# Antibody Fv design against a DUF6894 protein

The target is a DUF6894 domain-containing protein from Bradyrhizobium japonicum, possibly a single domain of it. Its site combines a helical face, adjacent strands and loops rich in charged residues. All structures and binding outcomes here are computed predictions, not measurements.

Target: MPRYFFHVTHKRRELDREGYELPDEHAAWSEATVTAGQILQGLGEKLTPHREWRMEVVDESRNTLYVLRINAEKRT

Starting Fv: VH: EVQLVESGGGLVQPGGSLRLSCAASGFSSSLRPTHWVRQAPGKGLEWVASILTVFDLIYYADSVKGRFTISADTSKNTAYLQMNSLRAEDTAVYYCARQTSSYLLYWGQGTLVTVSS VL: DIQMTQSPSSLSASVGDRVTITCRASQRDYGNYFLAWYQQKPGKAPKLLIYSADKLQSGVPSRFSGSRSGTDFTLTISSLQPEDFATYYCQQTNYQLQITFGQGTKVEIK

Backbone model:
């Protein structure tokens, strides 16, 4: 089963060294969206405007398959 | 391969304190949640606490809020559960578990905590 | 809070029987809800069997399967083996990393 890595950047980049075995890229995308939803809800008020966080989904060959970016702006 | 080893269980009087440790090998990074799950003798599994250090996310079951504190030292790949004001109903085997995706793929062997006079 | 109710609480079955265990969530799942099944033998940590409601974990025998219908989730053992004597738990995780287990189903083999 292929292995996928979920790197997170929030203030600084945190590398996923362990990874997770998933059957394909569709499963990896589903994993990323579920995880991001859980993180976003958990952050709540800690999600500050003008500070992006992102998740990068990378395969065993170091190809970046998906990038999820979360950013909020306060409009003036 | 991730392996988890709990330690710090034992016999303690009601009102006492214990600190449990969950040491990981094969890296438990700040990027994945660590959970404590307990099981009272002859009973089912009960979630206790969770930590995801990359986002400073910490959650507790209502039954332990204000008494238990989960923490982690990512440089040592170790999570902790500080248990204060222990009660008889806290008697259980305490497992640490590592979340991968939304399920618990890796579990430790458990450490027994007995709260008894 | 979502509660997970398993049924039955216990059952006895013969080797070769088809065994079905159900788990019901107290609220309708929305969007990104999913469920796992664990096997626990006496004195051992739980072991993941099924993830995402119907996907078999690596190394788990193909006699185990999971399915979902709305808020009802089913674990099936198509032909019970002696090593399947254990307690089985369903589990859900909410958006706040809070975990809910079913109360467990004890399977006894006769």
């Amino acid at each position: 089963m292929p292995r996928y890595f979920f790197h997170v950047t929030h203030k600084r980049r945190e590398l996923d060294r362990e990874g997770y075995e998933l059957p394909d890229e569709h499963a990896a995308w589903s994993e990323a969206t579920v995880t991001a939803g859980q993180i976003l809800q958990g952050l709540g008020e800690k999600l500050t405007p003008h500070r992006e966080w992102r998740m990068e989904v990378v395969d065993e060959s170091r190809n970046t398959l998906y990038v999820l970016r979360i950013n909020a702006e306060k409009r003036t | 391969e991730v392996q988890l080893v709990e330690s710090g269980g034992g016999l303690v009087q009601p009102g006492g304190s214990l600190r449990l440790s969950c040491a990981a090998s094969g890296f438990s990074s700040s990027l994945r949640p660590t959970h404590w799950v307990r099981q009272a003798p002859g009973k089912g599994l009960e979630w206790v606490a969770s930590i995801l250090t990359v986002f400073d996310l910490i959650y507790y079951a209502d039954s332990v809020k204000g008494r238990f504190t989960i923490s982690a030292d990512t440089s040592k790949n170790t999570a902790y559960l500080q248990m204060n004001s222990l009660r008889a109903e806290d008697t259980a085997v305490y497992y640490c578990a590592r979340q991968t995706s939304s399920y618990l793929l890796y579990w430790g062997q458990g450490t027994l905590v007995t709260v008894s006079s | 809070d979502i509660q997970m109710t398993q049924s039955p609480s216990s059952l006895s079955a013969s080797v070769g029987d088809r065994v079905t265990i159900t788990c019901r969530a107290s609220q309708r799942d929305y969007g990104n809800y999913f469920l796992a099944w664990y096997q626990q033998k006496p004195g051992k940590a739980p072991k993941l069997l099924i993830y995402s409601a119907d996907k078999l974990q690596s190394g788990v025998p193909s006699r185990f399967s999971g399915s979902r219908s709305g808020t009802d989730f089913t674990l099936t053992i198509s032909s019970l083996q002696p090593e399947d004597f254990a307690t089985y738990y369903c589990q859900q995780t909410n958006y706040q990393l809070q975990i809910t287990f079913g109360q467990g189903t004890k399977v006894e083999i006769k």

Numbering runs sequentially along each chain. Binder residues are marked heavy or light, and unmarked residues belong to the target. Each step edits the incumbent, the best design so far, and is compared with it.

## The heavy-chain face

Step 1. With heavy L52H/F55L in place, the binder is predicted to underperform the incumbent. In CDR-H2, heavy L52 only grazes I39, whereas heavy F55 rests against V8, H10, I39, L43 and W53. The variant has no reliable pose. A smaller side chain may underfill this largely hydrophobic patch, but the histidine could also contribute.

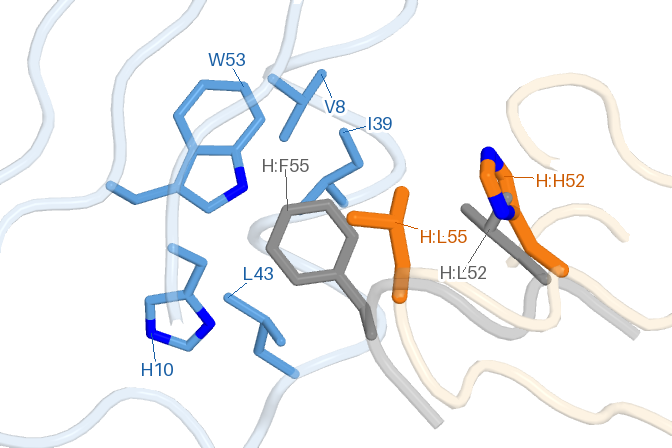
Heavy L52H/F55L beside target V8, H10, I39, L43 and W53, with old side chains gray, new ones orange and target residues blue. In every panel, a dashed line is a polar contact in that particular model; the text counts only contacts that most of the models share.

Step 2. When heavy Y106W enters CDR-H3, predicted affinity roughly holds. The tyrosine scarcely reaches E18, so there may be little to lose, although the tryptophan variant cannot be placed with confidence. The incumbent stays.

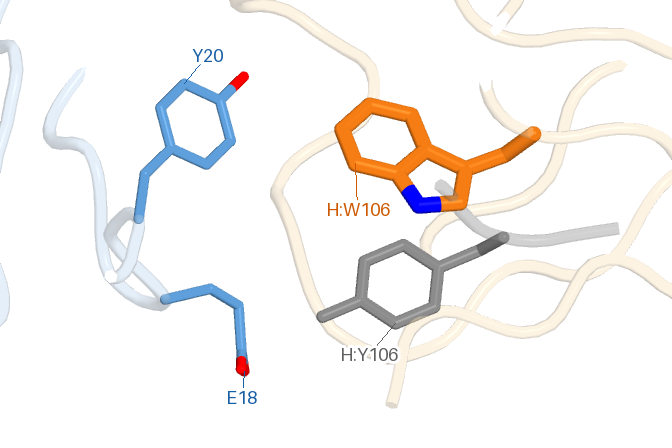
Heavy Y106W with target E18 and Y20.

Step 3. Carrying heavy L31A and light T93Q, the binder is expected to bind about as before. In CDR-H1, the leucine touches V8, E14, L15 and D16, while alanine retains only V8. Light 93, in CDR-L3, brushes Q38 in either form. The leucine's extra contacts seem to be worth little. Neither edit is kept.

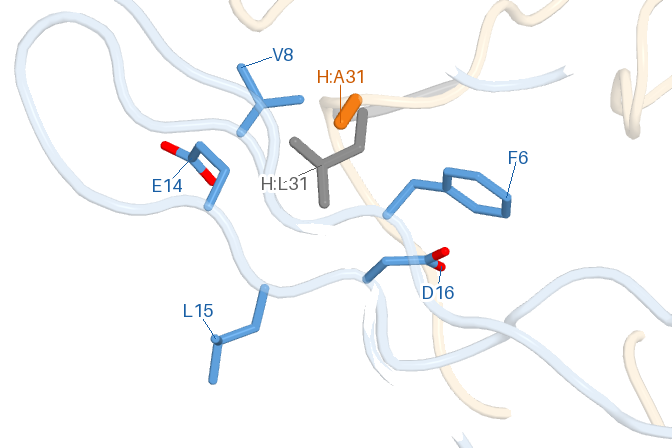
Heavy L31A with target F6, V8, E14, L15 and D16.

Step 4. With heavy L57F/L105W, the modelled binder falls behind the incumbent. Heavy L57 in CDR-H2 lies against G42, and heavy L105 in CDR-H3 has no stable target contact. Either large ring might crowd the interface, but no dependable pose emerges to show it.

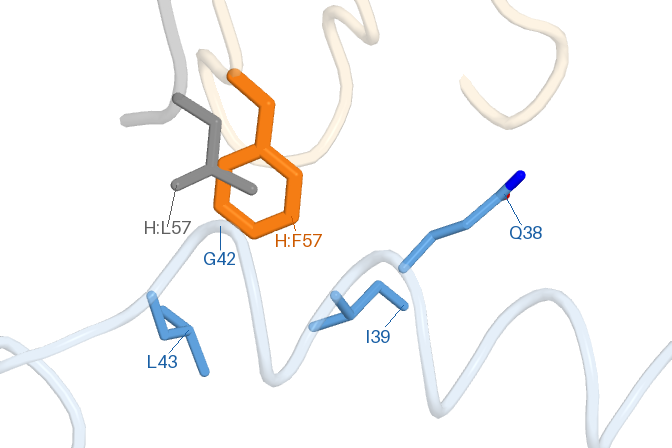
Heavy L57F with target Q38, I39, G42 and L43.

Step 5. When heavy L31A/L57T is introduced, computed affinity falls. The leucines had covered the V8 region and G42, and the variant's placement is uncertain. Since the alanine is tolerated in step 3, suspicion falls on the smaller, more polar threonine, though it is not tested alone.

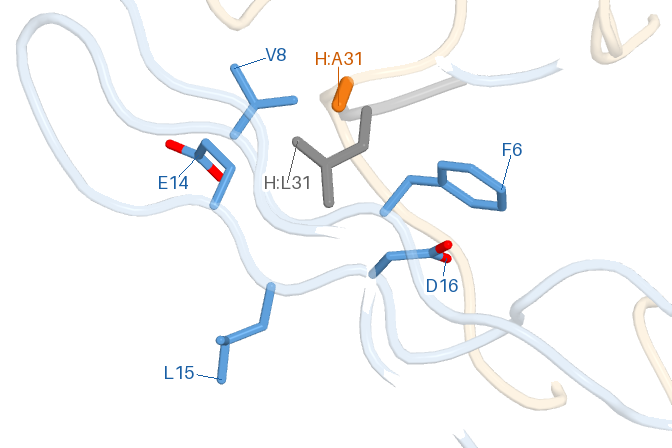
Heavy L31A with target F6, V8, E14, L15 and D16.

## CDR-H3, CDR-H1 and their neighbors

Step 6. Carrying heavy S102T, the binder is predicted to bind more readily. The CDR-H3 serine hydrogen-bonds to Q38, whereas threonine only skims V34 and Q38, and heavy S101 loses its backbone hydrogen bond to E31. These contacts do not explain the gain. The variant becomes the incumbent.

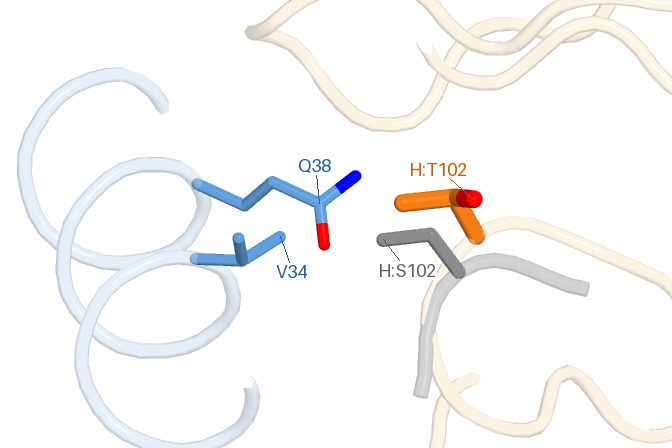
Heavy S102T with target V34 and Q38.

Step 7. With heavy L31W/L57I in place, the binder is predicted to outbind the incumbent. At heavy 31, leucine touches V8, E14 and D16. Tryptophan instead spans F6, V8, E14, T35 and M55 and hydrogen-bonds to the F6 backbone, a suitable role for a broad ring bearing an NH donor. At heavy 57, contact moves from G42 and L43 to I39 and G42.

Elsewhere, heavy Q99 bonds to Q38, light S58 bonds to E21 and heavy L105 meets Y20, while heavy Y59 loses its bond to the G42 backbone. The tryptophan is a plausible contributor, but the edits cannot be separated. Both are carried forward.

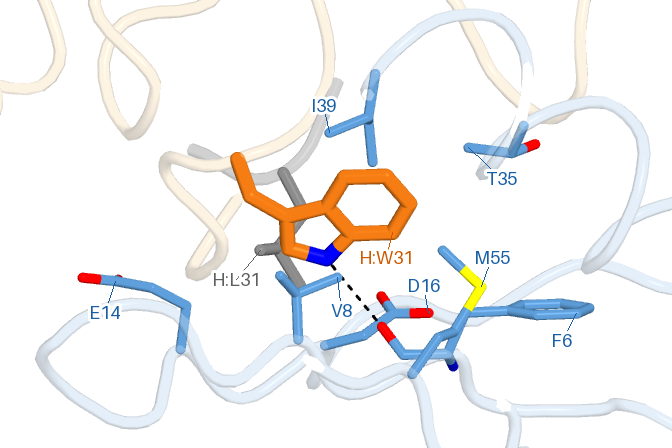
Heavy L31W with target F6, V8, E14, D16, T35, I39 and M55.

Step 8. When heavy F27M enters CDR-H1, predicted affinity drops. Phenylalanine leans on E18, methionine on Y20, and the pose shifts. Heavy G26 gains a backbone bond to E18, but heavy W31 leaves E14, heavy L105 leaves Y20 and heavy S101 loses its bond to E31. The rigid ring may brace the loop better than a flexible chain does.

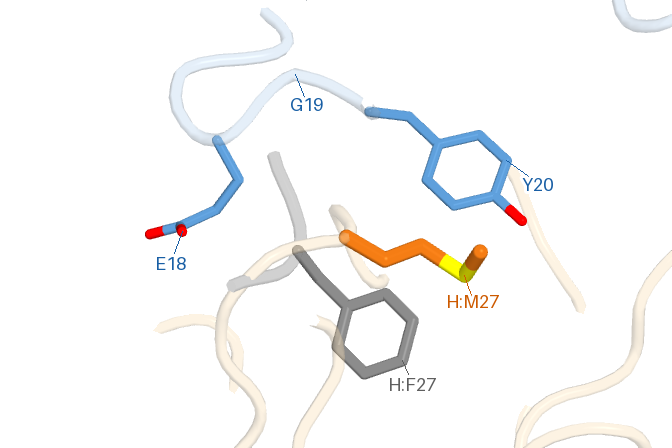
Heavy F27M with target E18, G19 and Y20, the old binder superimposed on the new pose.

Step 9. Carrying heavy S28N/F55L, the binder is expected to bind less readily. Heavy 28 trades contact with R17 for a faint touch on E18. Leucine at heavy 55 keeps only L43 from the phenylalanine's patch and adds a backbone bond to K46. Heavy W31 moves toward I39 and W53, giving up F6 and T35. Together with step 1, this suggests that the patch needs the larger ring, although heavy F55L always has a partner edit.

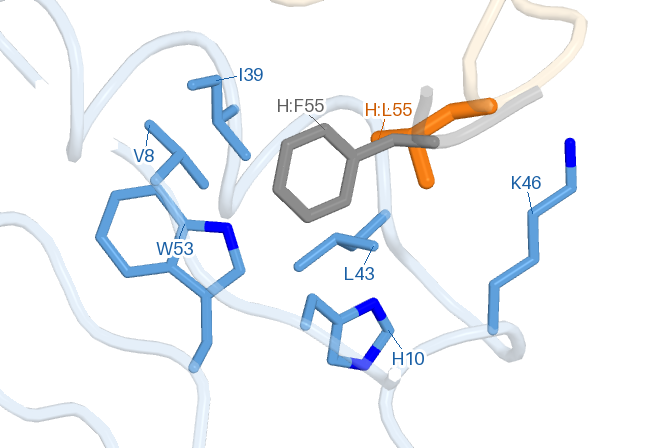
Heavy F55L with target V8, H10, I39, L43, K46 and W53.

Step 10. With heavy W31R/L105F, the binder is predicted to fall far below the incumbent. The tryptophan had supplied broad packing and the F6 backbone bond, and the leucine had touched Y20. No trustworthy pose remains. Burying a charge near F6, V8 and M55 would probably be costly, but an aromatic at heavy 105 also accompanies the decline in step 4.

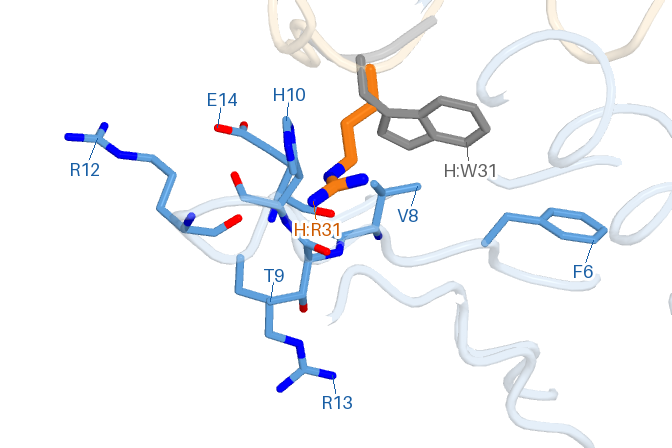
Heavy W31R with target F6, V8, T9, H10, R12, R13 and E14, the variant superimposed on the earlier pose.

## The light-chain loops and the E18–Y20 loop

Step 11. When light Q96T enters CDR-L3, computed affinity rises. Both side chains sit against Q41, so the contacts offer no explanation. A shorter, branched residue may steady the loop. The edit joins the incumbent.

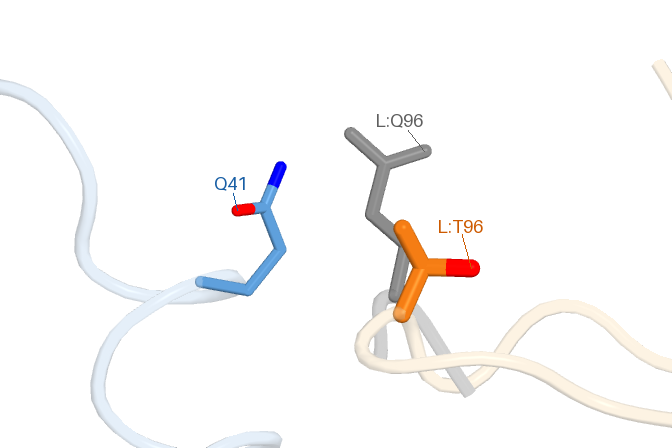
Light Q96T with target Q41.

Step 12. Carrying heavy T100R in CDR-H3, the binder is predicted to bind much as before. Arginine preserves the threonine's contact with Y20 and adds a salt bridge to E18 and a hydrogen bond to the G19 backbone. However, heavy V2 leaves E18, and light Y33 leaves S30 and V34, which may offset the gains. The incumbent is unchanged.

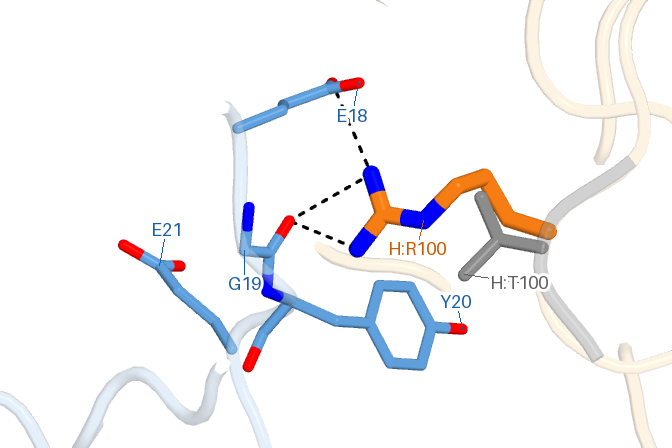
Heavy T100R with target E18, G19, Y20 and E21.

Step 13. With light Y33R/I99Y in place, the modelled binder surpasses the incumbent. In CDR-L1, tyrosine lies along S30, E31 and V34. Arginine keeps V34 and hydrogen-bonds to the side chain and backbone of S30, pairing a long nonpolar stem with a polar tip. In CDR-L3, isoleucine has no lasting contact and tyrosine just reaches Q38, while light T96 loses Q41. Both edits are kept, with their shares unresolved.

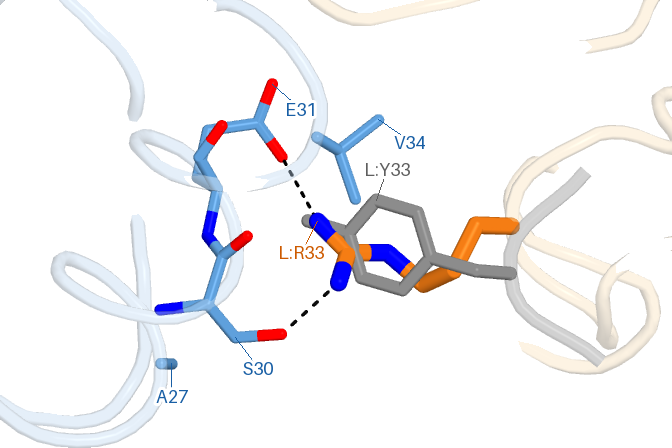
Light Y33R with target A27, S30, E31 and V34.

Step 14. When heavy T100R and light F34H are introduced together, predicted affinity increases. The arginine again adds bonds to E18 and G19 while retaining Y20. In CDR-L1, histidine touches V34 more lightly than phenylalanine does. Heavy R32 switches its salt bridge from E18 to E31, heavy I57 gains L43 and heavy Y59 gains G42. Light R33 loses its bond to the S30 backbone, and light N94 its backbone bond to Q38.

Because the arginine alone is neutral in step 12, the gain may depend on the histidine or on the light-chain edits adopted since. Both edits are carried forward.

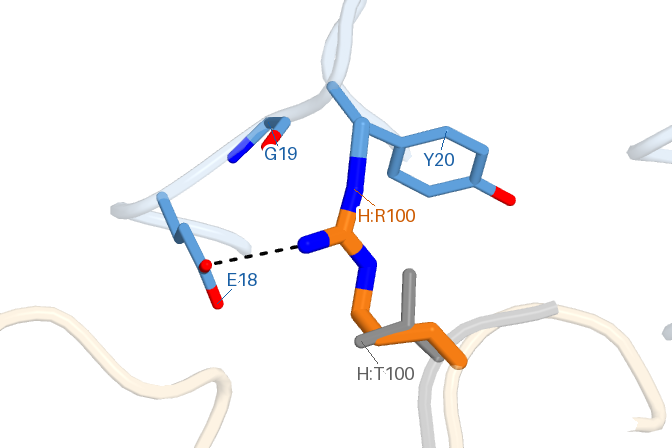
Heavy T100R with target E18, G19 and Y20.

## CDR-H2 beside H10 and E14

Step 15. Carrying heavy V54N, the binder is predicted to bind far less readily. Asparagine keeps the backbone bond to H10 and replaces valine's packing against E14 with a hydrogen bond. Heavy S28 gains bonds to the R17 and E18 backbones, and heavy S30 bonds to E14, but heavy I57 loses L43 and heavy Y106 loses E18. The added bonds may not repay the cost of shedding water and losing packing, though the contacts do not clearly explain so large a drop. Valine stays.

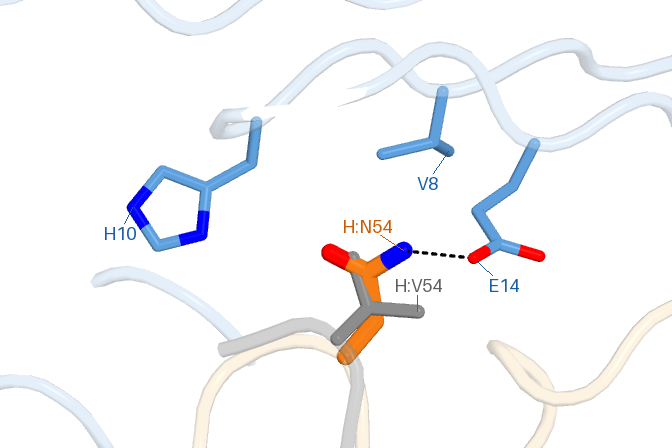
Heavy V54N with target V8, H10 and E14.

## The assembled interface

The best design comes from step 14 and carries heavy L31W/L57I/T100R/S102T and light Y33R/F34H/Q96T/I99Y. It is predicted to bind far better than the starting Fv, with a confidently modelled interface.

Final Fv: VH: EVQLVESGGGLVQPGGSLRLSCAASGFSSSWRPTHWVRQAPGKGLEWVASILTVFDIIYYADSVKGRFTISADTSKNTAYLQMNSLRAEDTAVYYCARQRSTYLLYWGQGTLVTVSS VL: DIQMTQSPSSLSASVGDRVTITCRASQRDYGNRHLAWYQQKPGKAPKLLIYSADKLQSGVPSRFSGSRSGTDFTLTISSLQPEDFATYYCQQTNYTLQYTFGQGTKVEIK

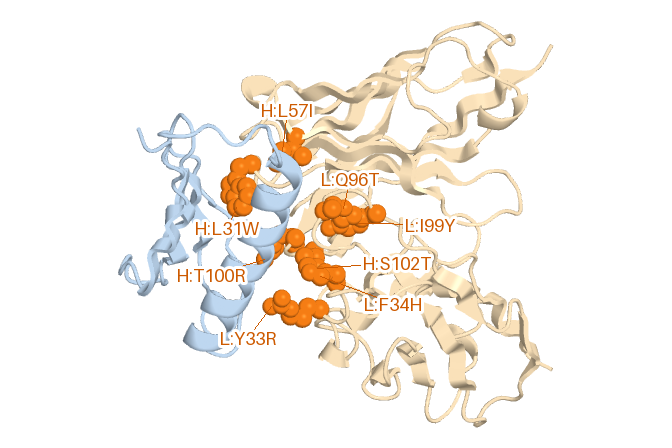
The final complex, with the target pale blue, the binder pale orange and side chains that differ from the start as orange spheres.

The predictions favor an aromatic core: heavy W31 across F6, V8, T35 and M55, and heavy F55 against V8, H10, I39, L43 and W53. Branched aliphatic residues flank it, with heavy V54 at E14 and heavy I57 over I39, G42 and L43.

Around that core, the favored design matches charges, pairing heavy R100 with E18, heavy R32 with E31 and heavy D56 with K11. Q38 receives hydrogen bonds from heavy Q99, light Y99 and the light T96 backbone, while light R33 covers V34. Threonine is preferred at heavy 102 and light 96, for reasons that remain unclear.

The predictions most directly disfavor asparagine at heavy 54 and methionine at heavy 27. Evidence from paired edits also argues against arginine at heavy 31, leucine at heavy 55, phenylalanine or threonine at heavy 57, and aromatics at heavy 105. On this target, extra hydrogen bonds or salt bridges do not by themselves improve predicted binding, particularly when existing packing is lost.